# Fitting a minibinder to the loops of GreB

A surface made mostly of loops poses an awkward chemical problem. Its nonpolar side chains favor being covered, but its exposed backbone and charged groups are comfortable in water, and a binder that buries them must offer something in return. This site on transcription elongation factor GreB, from an unclassified Anaeromyxobacter, has just that mixture.

The target sequence: MKKGETPIKPTQPGSPLRYITPQGYRKIAAEHERIWTVLRPGIVAEVEAAAALGDRSENAEYIYGKRKLRELDRRLRFLSELMDGLTVLDPKPHPTGKAYFGAWVVVEDDEGEERAYRLVGPDEADASAGYISVDAPLGRALLGKAEGDRARVQRPAGKLVLTVVEVRWTPPHPGSTPR

The starting design, a helical minibinder of 66 residues: MTEAELAALRRAARGVSEQDLHYLFQDHVYERRDDDPDDLEAARELPYGPRSRAAFEAFRRLVLGR

This is the structural model for those sequences.
Amino acid sequence: MKKGETPIKPTQPGSPLRYITPQGYRKIAAEHERIWTVLRPGIVAEVEAAAALGDRSENAEYIYGKRKLRELDRRLRFLSELMDGLTVLDPKPHPTGKAYFGAWVVVEDDEGEERAYRLVGPDEADASAGYISVDAPLGRALLGKAEGDRARVQRPAGKLVLTVVEVRWTPPHPGSTPR
Amino acid sequence: MTEAELAALRRAARGVSEQDLHYLFQDHVYERRDDDPDDLEAARELPYGPRSRAAFEAFRRLVLGR
């Protein structure tokens, strides 16, 4: 399990600002809460029960439980350090209509296909939901753009040219999660 | 930056929340970023990326005098 990534410490000189939406922060905090109040206590109980029995079947459950407990403890530490380093920004409309942090941007490619992206922090990015990190090439290209502007993105598959059709601060589709 | 631009920026920063100061910083960066549509790399690291905190802190000192 990949738990070896060390979060960037937020108060160190040279560390990047790590912006996150309130929704993204709540999601991270909810994972920490669930591990601490539900998953970890459940594993502790299983380990204690397995330790009380002592056959080969119970030894396997004990070994698994101890490994899982270490994984949960590493995850709790990672999430705590991550949350300490985040700067929560509540998205707000820019007076000029430019795409800033937390905005939804509807774009059209040169084939006429429309797509919607949300400009979010790196720790809440989710390509399947259209959540693009502001520090990724596509996110950087869309930041500061307004309706009618063009954005150019160099990708491994080639240069992508997008036209901004709309900038909004609510999801463009009824089923999308707000803020 | 001209004295007039700095004075306007300091007026805009007066009394704003820390969150609004972050948005003011982002706006300031975008106004000074290279607008060449084909140059997406060199000028676009800020307001994000590895130097962003130091740049924000410098911006904060400039506009708040602290």
């Amino acid at each position: 399990m990949k738990k070896g990534e060390t979060p960037i410490k937020p108060t160190q000189p040279g560390s990047p600002l790590r912006y996150i939406t309130p929704q993204g922060y709540r999601k991270i905090a909810a994972e920490h809460e669930r591990i601490w109040t539900v998953l970890r206590p459940g594993i502790v109980a299983e380990v204690e029960a397995a330790a009380a029995l002592g056959d080969r079947s119970e030894n396997a459950e004990y070994i698994y439980g101890k490994r899982k407990l270490r994984e949960l403890d590493r995850r709790l530490r990672f999430l705590s350090e991550l949350m300490d380093g985040l700067t929560v920004l509540d998205p707000k409309p820019h007076p000029t209509g430019k795409a800033y942090f937390g905005a939804w941007v509807v774009v059209e490619d040169d084939e006429g296909e429309e797509r919607a992206y949300r400009l979010v922090g790196p720790d809440e990015a989710d390509a399947s939901a259209g959540y693009i990190s502001v520090d990724a090439p596509l996110g950087r290209a869309l930041l500061g753009k307004a309706e009618g502007d063009r954005a150019r993105v160099q990708r491994p598959a080639g240069k992508l040219v997008l036209t901004v059709v709309e900038v909004r601060w609510t999801p463009p589709h009824p089923g999308s999660t707000p803020r | 930056m001209t004295e007039a631009e700095l004075a306007a920026l300091r007026r805009a920063a007066r009394g704003v929340s820390e969150q609004d100061l972050h948005y003011l910083f982002q706006d300031h960066v975008y106004e000074r970023r290279d607008d060449d549509p084909d140059d997406l790399e060199a000028a676009r690291e800020l307001p994000y990326g590895p130097r962003s905190r130091a740049a924000f802190e410098a911006f904060r000192r400039l506009v708040l005098g602290r």

All structures and outcomes here are computed predictions, with no affinity measurements behind them. Each trial applies mutations chosen by a script to the best binder so far, called the reference. Residues belong to the binder unless marked as the target's or GreB's.

## 1. Arg51Glu

Q: What does reversing a charge in a binder loop, Arg51Glu, do?

A: The design ranks better and becomes the reference. Arg51 has no stable partner, and Glu51 only grazes target Gly14 and Ser15. The larger change is at Tyr23 in helix 2, which leaves target Asp90 and Lys92 to lie against GreB's Tyr100 and Trp169 and hydrogen bond to its Phe101 backbone. That new seat may explain the gain, though the contacts do not show how the mutation brings it about.

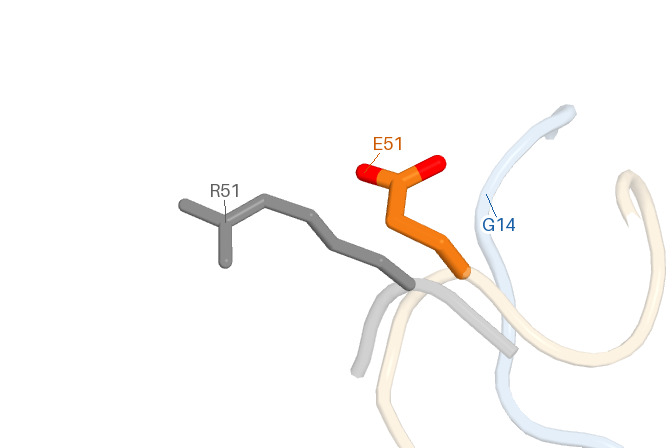
Arg51Glu near target Gly14, with the old side chain in gray, the new one in orange and the target in blue. The close-ups each come from a single predicted structure, whose polar contacts are dashed; the text follows the consensus of the predictions, so the two can differ.

## 2. Asp27Glu/Glu31Asp/Pro37Ala/Glu51Trp

Q: How does the binder fare with Asp27Glu/Glu31Asp/Pro37Ala/Glu51Trp?

A: Predicted binding is reduced, so the reference stays. The binder shifts, Trp51 meets target Tyr19 and Leu143, and Asp31 forms a salt bridge with target Lys98. However, position 27 loses its hydrogen bonds, Tyr23 leaves target Trp169, and Tyr30 leaves target Tyr100 and Gly144. The new contacts apparently fail to repay the disturbance along helix 2, but no single mutation can be blamed.

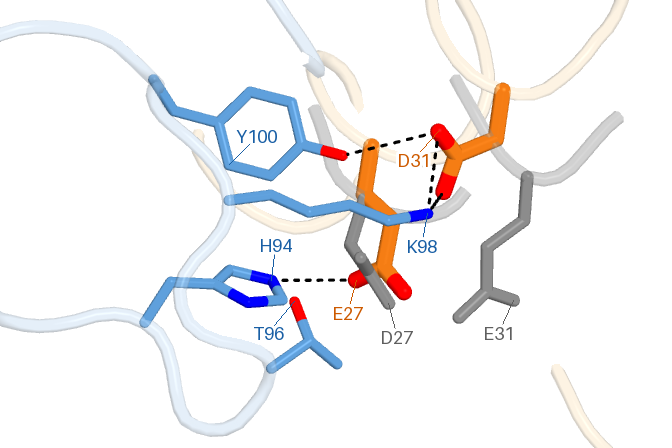
Asp27Glu/Glu31Asp with target His94, Thr96, Lys98 and Tyr100.

## 3. His22Tyr/Tyr23Arg/Phe25Met/Pro50Asn

Q: What follows from His22Tyr/Tyr23Arg/Phe25Met/Pro50Asn, which mostly alters helix 2?

A: It ranks far worse and is dropped. In the reference, His22, Tyr23 and Phe25 together cover a patch including target Leu17, Tyr19, Leu89 and Tyr100, while Pro50 makes a backbone hydrogen bond with target Ser15. The variant cannot be placed reliably on GreB. Changing several fitted rings at once is a plausible cause.

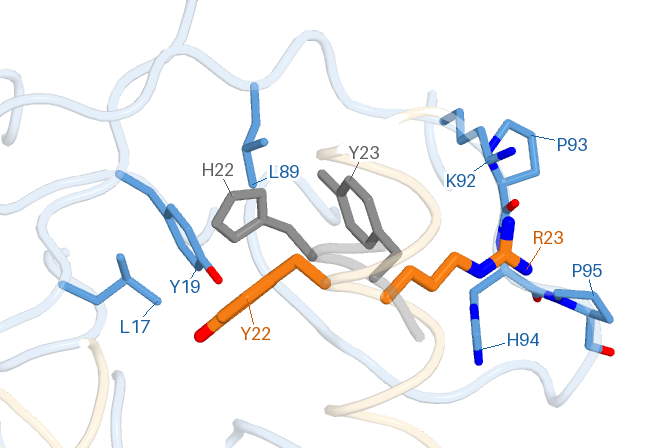
His22Tyr/Tyr23Arg laid onto the reference pose, near target Leu17, Tyr19, Leu89 and His94.

## 4. Pro37Asp

Q: Does Pro37Asp, in helix 3, make a difference?

A: Predicted binding is essentially unchanged, and the reference keeps its proline. Pro37 only brushes target Arg152, and the aspartate finds no lasting partner, which suggests a peripheral position. Elsewhere, Arg53 loses a hydrogen bond to target Ser15 at no evident cost.

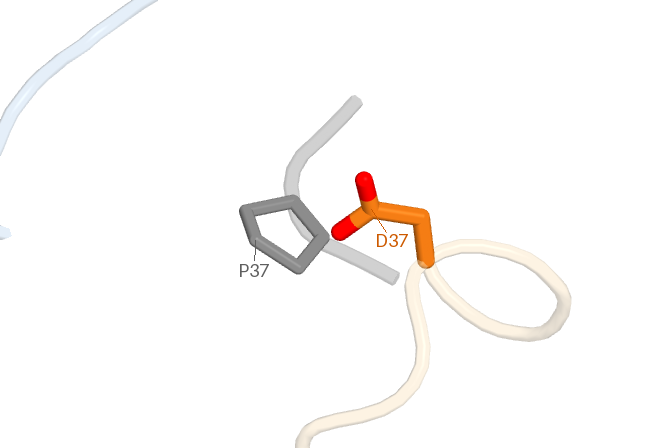
Pro37Asp, with the old binder laid onto the new pose and no target residue near enough to draw.

## 5. Tyr23Leu

Q: What happens when Tyr23Leu trades a ring for a branched side chain?

A: The mutation is predicted to weaken binding greatly and is not kept. Tyr23 rests against GreB's Leu89, Tyr100 and Trp169 and hydrogen bonds to its Phe101 backbone. With leucine, no dependable binding mode emerges. Hydrophobicity alone seems insufficient here, since leucine lacks both the flat ring and the hydroxyl at its tip.

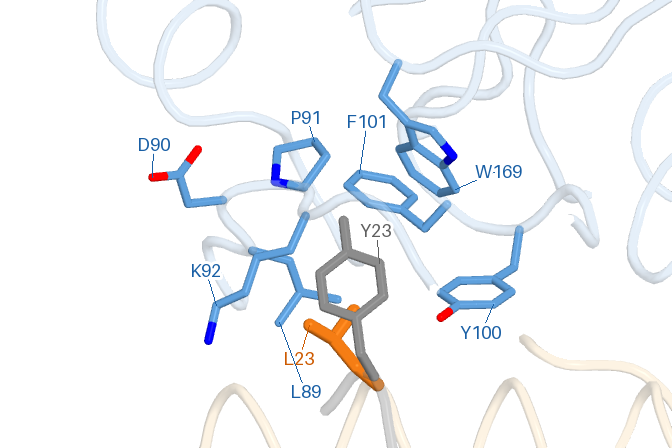
Tyr23Leu among target Leu89, Tyr100, Phe101 and Trp169.

## 6. Tyr48Ile

Q: How does helix 3 respond to Tyr48Ile?

A: The design ranks far worse, and Tyr48 stays. The tyrosine nestles against target Tyr19, Val134 and Leu143, whereas isoleucine makes no sustained contact, probably because it is too short. Packing is also lost between Tyr23 and target Trp169 and between Ser52 and target Leu17. A new salt bridge from Glu31 to target Lys98 does not make up the difference.

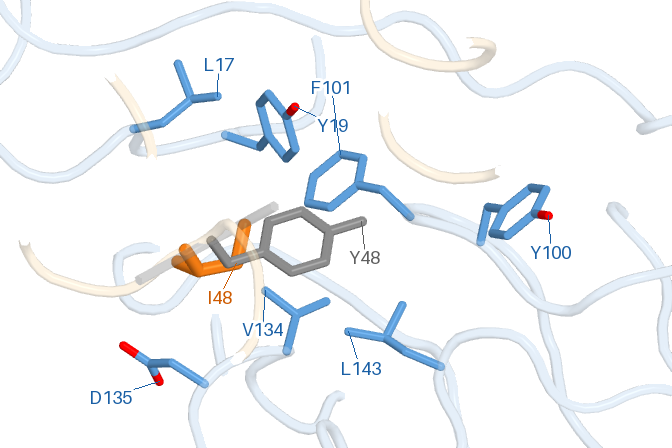
Tyr48Ile with target Tyr19, Phe101, Val134 and Leu143.

## 7. Asp27Glu

Q: What does Asp27Glu do on its own?

A: It is predicted to be tolerated, ranking about level, and is not adopted. Asp27 touches and hydrogen bonds to target His94 and Tyr100. The longer glutamate keeps only the packing against that tyrosine, while Glu31 gains a salt bridge to target Lys98. Either the lost hydrogen bonds are worth little or the new ion pair offsets them.

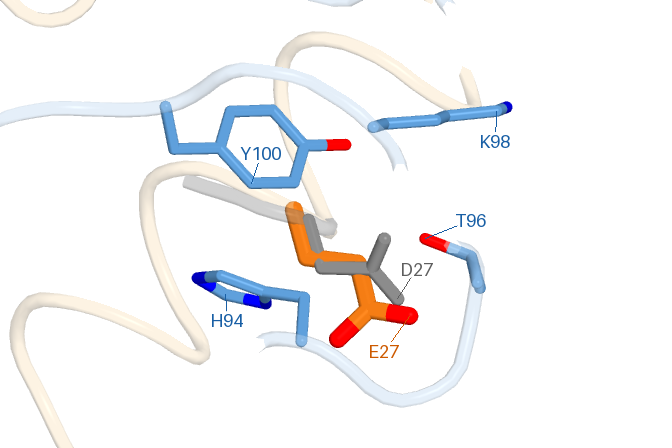
Asp27Glu beside target His94, Thr96, Lys98 and Tyr100.

## 8. Tyr48Lys

Q: What comes of introducing a long, charged side chain with Tyr48Lys?

A: Predicted binding is reduced, and the reference holds. Lys48 abandons the tyrosine's nonpolar patch and lies against target Arg140, close to a like charge. The binder shifts, and Glu45 forms a salt bridge with that same arginine. Since neither isoleucine nor lysine keeps the original contacts, the patch appears to favor an aromatic ring.

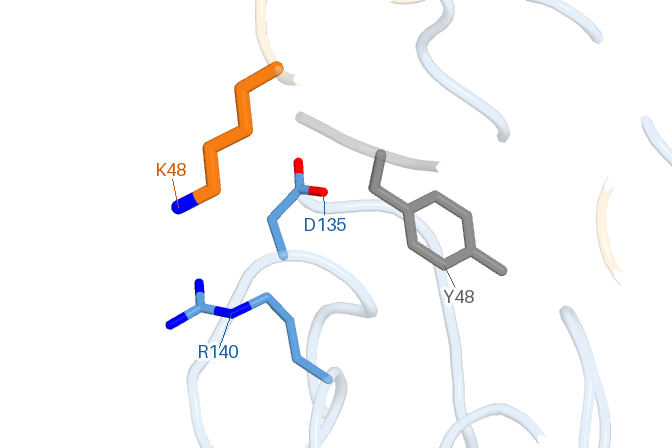
Tyr48Lys near target Asp135 and Arg140, with the old binder laid onto the new pose.

## 9. Gln26Arg

Q: How does Gln26Arg, in helix 2, affect the design?

A: It is predicted to be severely damaging and is discarded. Gln26 lies against target Tyr100 and hydrogen bonds to the backbone of target Phe101, while the arginine variant has no trustworthy placement. A neutral amide can both donate and accept hydrogen bonds. Arginine's side chain only donates, and its bulk and charge may be hard to accommodate here.

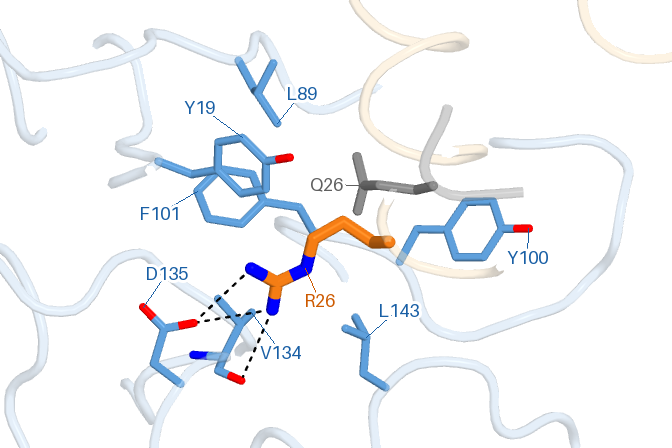
Gln26Arg among target Tyr19, Leu89, Tyr100 and Phe101.

## 10. Tyr30Glu

Q: What is the effect of Tyr30Glu, near the end of helix 2?

A: The variant ranks worse, leaving the reference in place. Tyr30 spans target Tyr100, Leu143 and Gly144, but glutamate touches only the first, and a carboxylate is likely a poor cover for nonpolar surface. Tyr23 also slips back to target Asp90 and Lys92, undoing the rearrangement of trial 1. Tyr30 may therefore help seat the rest of its helix.

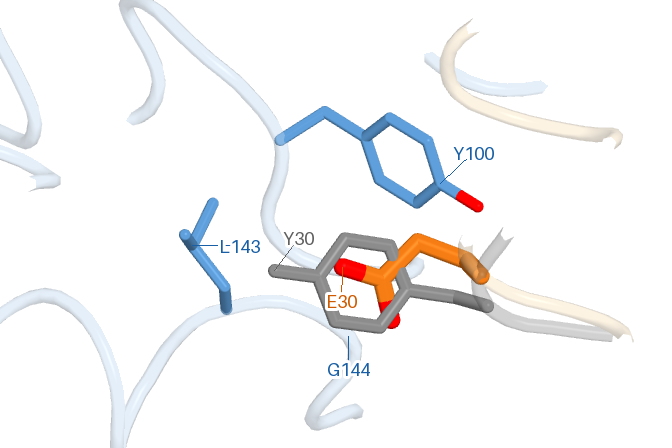
Tyr30Glu with target Tyr100, Leu143 and Gly144.

## 11. His22Leu

Q: What happens when His22Leu makes this helix 2 position nonpolar?

A: Predicted binding is sharply reduced, so histidine is retained. His22 fits among GreB's Leu17, Tyr19, Thr87 and Leu89 and hydrogen bonds to that tyrosine. The leucine variant yields no convincing complex. The spot seems to suit a flat side chain with a polar edge, despite its greasy neighbors.

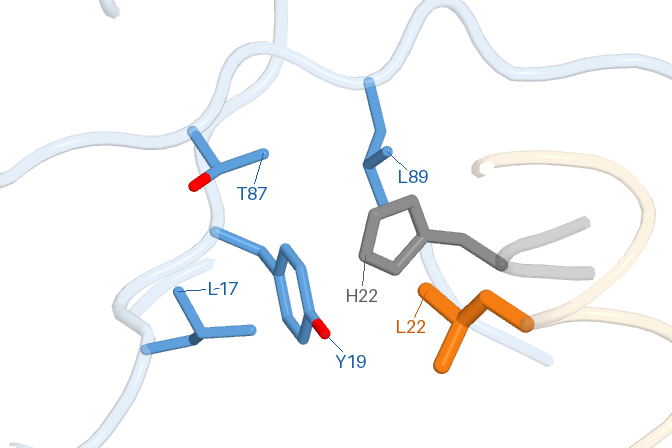
His22Leu among target Leu17, Tyr19, Thr87 and Leu89.

## 12. Phe56Leu

Q: Does Phe56Leu, in helix 4, change the picture?

A: The design ranks far worse and is set aside. Phe56 simply leans on target Leu17, yet with leucine the binder's position becomes uncertain. That modest contact does not explain so large an effect. The ring might also support the binder's own fold.

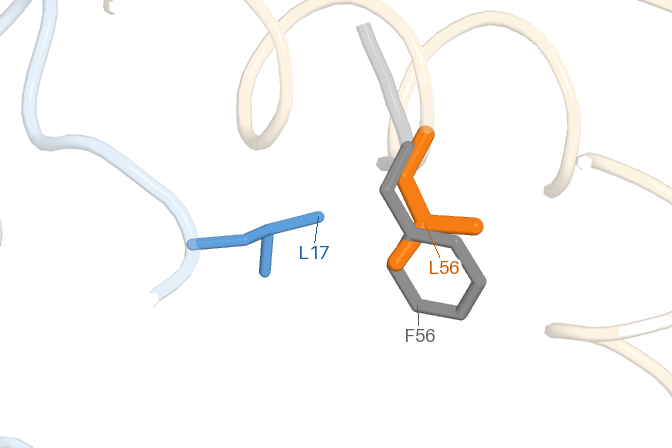
Phe56Leu next to target Leu17.

## 13. Tyr23Asp/Leu40Lys/Ala43Asp/Arg53Lys

Q: How do the charged side chains of Tyr23Asp/Leu40Lys/Ala43Asp/Arg53Lys fare?

A: Together they are predicted to weaken binding greatly, and none is kept. No reliable pose remains. In the reference, Leu40 and Ala43 merely skim GreB, while Arg53 hydrogen bonds to target Ser15, Pro16 and Gly85. Losing the Tyr23 ring is a likely contributor given trial 5, although this combination cannot isolate it.

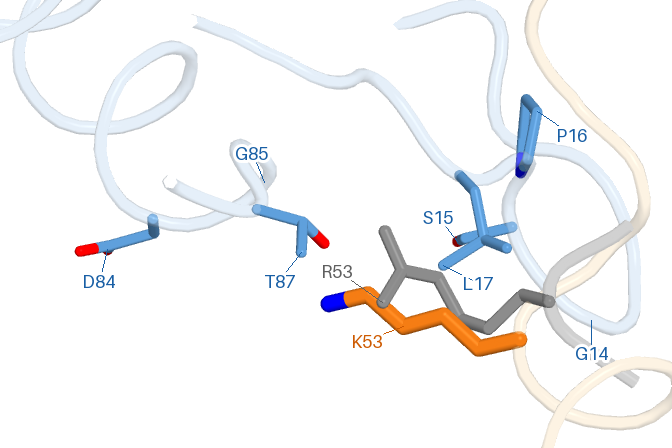
Arg53Lys with target Ser15, Pro16, Leu17 and Gly85.

## 14. His22Leu/Gln26Val/Asp27Gln/Glu45Asp

Q: Where does His22Leu/Gln26Val/Asp27Gln/Glu45Asp leave the design?

A: It ranks far worse, and the reference stands. In a shifted pose, Leu22 holds only target Tyr19, Val26 scarcely reaches that same residue, and Gln27 rests on target His94. Position 45 remains out of contact. Positions 22, 26 and 27 all lose their hydrogen bonds, and Tyr23 loses its bond to target Phe101, so the cost plausibly lies in dismantling this polar network.

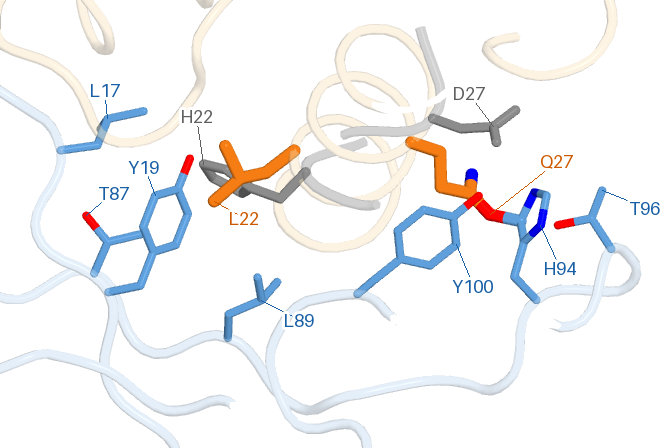
His22Leu/Asp27Gln with target Tyr19, Leu89, His94 and Tyr100.

## 15. Gln19Asn

Q: What does shortening an amide in helix 2, Gln19Asn, do?

A: Predicted binding is improved, and this design becomes the reference. Like the glutamine, Asn19 sits against GreB's Leu89 and Asp90 and hydrogen bonds to the latter's backbone. Elsewhere, Arg53 loses a hydrogen bond to target Ser15. These contacts do not explain the gain, though a shorter side chain may give up less freedom on binding.

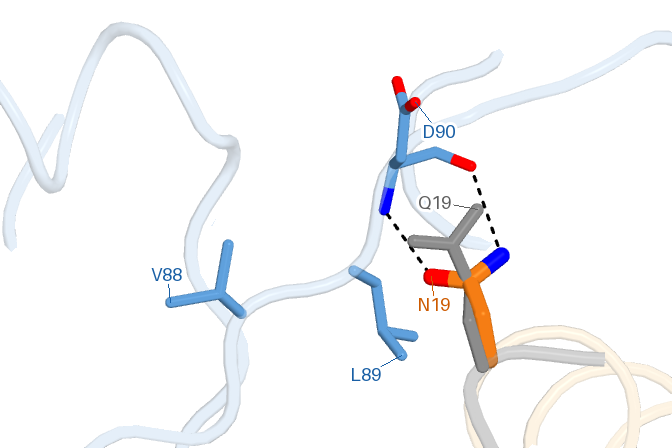
Gln19Asn beside target Val88, Leu89 and Asp90.

## 16. Tyr30Lys/Pro47Phe/Glu51Arg/Ser52Arg

Q: What results from Tyr30Lys/Pro47Phe/Glu51Arg/Ser52Arg, which adds positive charge?

A: The set is predicted to be highly damaging and is not carried forward. The variant has no well-defined position on GreB. It removes the Tyr30 ring, reverses the mutation from trial 1, and puts a bulky arginine where Ser52 hydrogen bonds to the backbone of target Leu17. Pro47 has only a glancing contact with that leucine. Any of these changes could contribute.

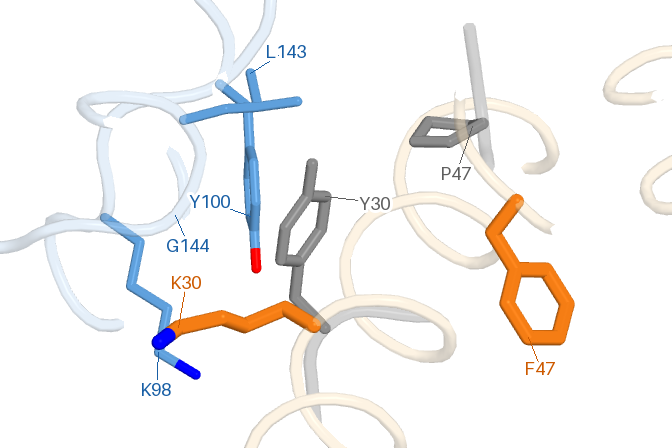
Tyr30Lys/Pro47Phe with target Lys98, Tyr100, Leu143 and Gly144.

## 17. Asp27Glu/Leu40Gln/Ala42Arg/Pro47Ala

Q: How does Asp27Glu/Leu40Gln/Ala42Arg/Pro47Ala, mostly in helix 3, compare?

A: It is predicted to strengthen binding and becomes the reference. Glu27 lies against target Thr96 and Tyr100, giving up the aspartate's hydrogen bond. Gln40 and Ala47 touch GreB only lightly, and Arg42 has no steady partner. Unmutated neighbors gain more: Arg44 forms a salt bridge with target Asp135, and Tyr48 hydrogen bonds to the backbone of target Phe101. Removing a proline may let helix 3 settle differently, but the credit belongs to the set.

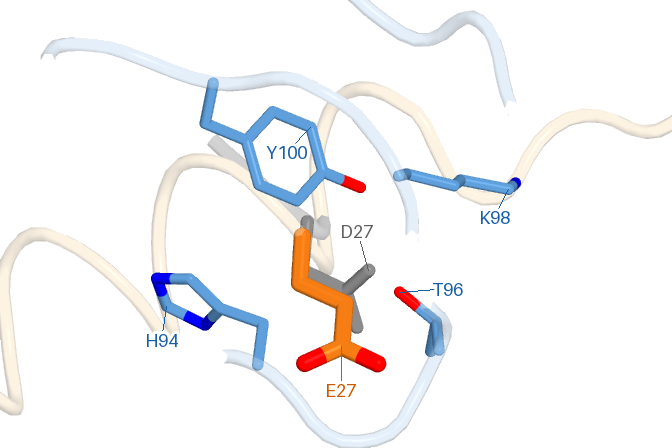
Asp27Glu near target His94, Thr96, Lys98 and Tyr100.

## What GreB wants from a binder

The best design is that of trial 17, which carries Gln19Asn/Asp27Glu/Leu40Gln/Ala42Arg/Pro47Ala/Arg51Glu. It ranks far better than the start, and its interface is predicted with confidence.

Its sequence: MTEAELAALRRAARGVSENDLHYLFQEHVYERRDDDPDDQERARELAYGPESRAAFEAFRRLVLGR

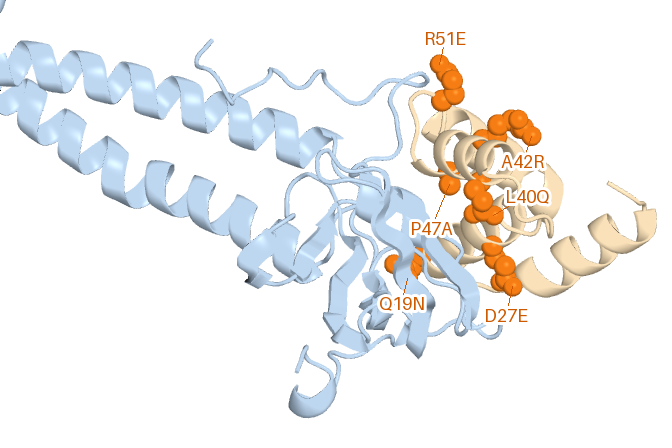
The final complex, with GreB in pale blue, the binder in pale orange and side chains that differ from the start as orange spheres.

The predictions favor aromatic side chains over GreB's nonpolar patches: Tyr23 against target Leu89, Tyr100 and Trp169; Tyr48 against target Tyr19, Val134 and Leu143; Tyr30 across target Tyr100 and Leu143; and Phe56 on target Leu17. They also favor polar groups placed within that packing. His22 hydrogen bonds to target Tyr19, while Tyr23, the Gln26 amide and Tyr48 all engage the backbone of target Phe101.

The room for predicted improvement lies around this core, in a short amide at position 19, glutamate over arginine at 51, and a helix 3 arrangement that pairs Arg44 with target Asp135. Position 27 accepts either acid. The changes to avoid, by these predictions, are swapping the core rings for aliphatic or charged side chains, putting arginine at 26, and giving up established packing in exchange for a salt bridge at the rim.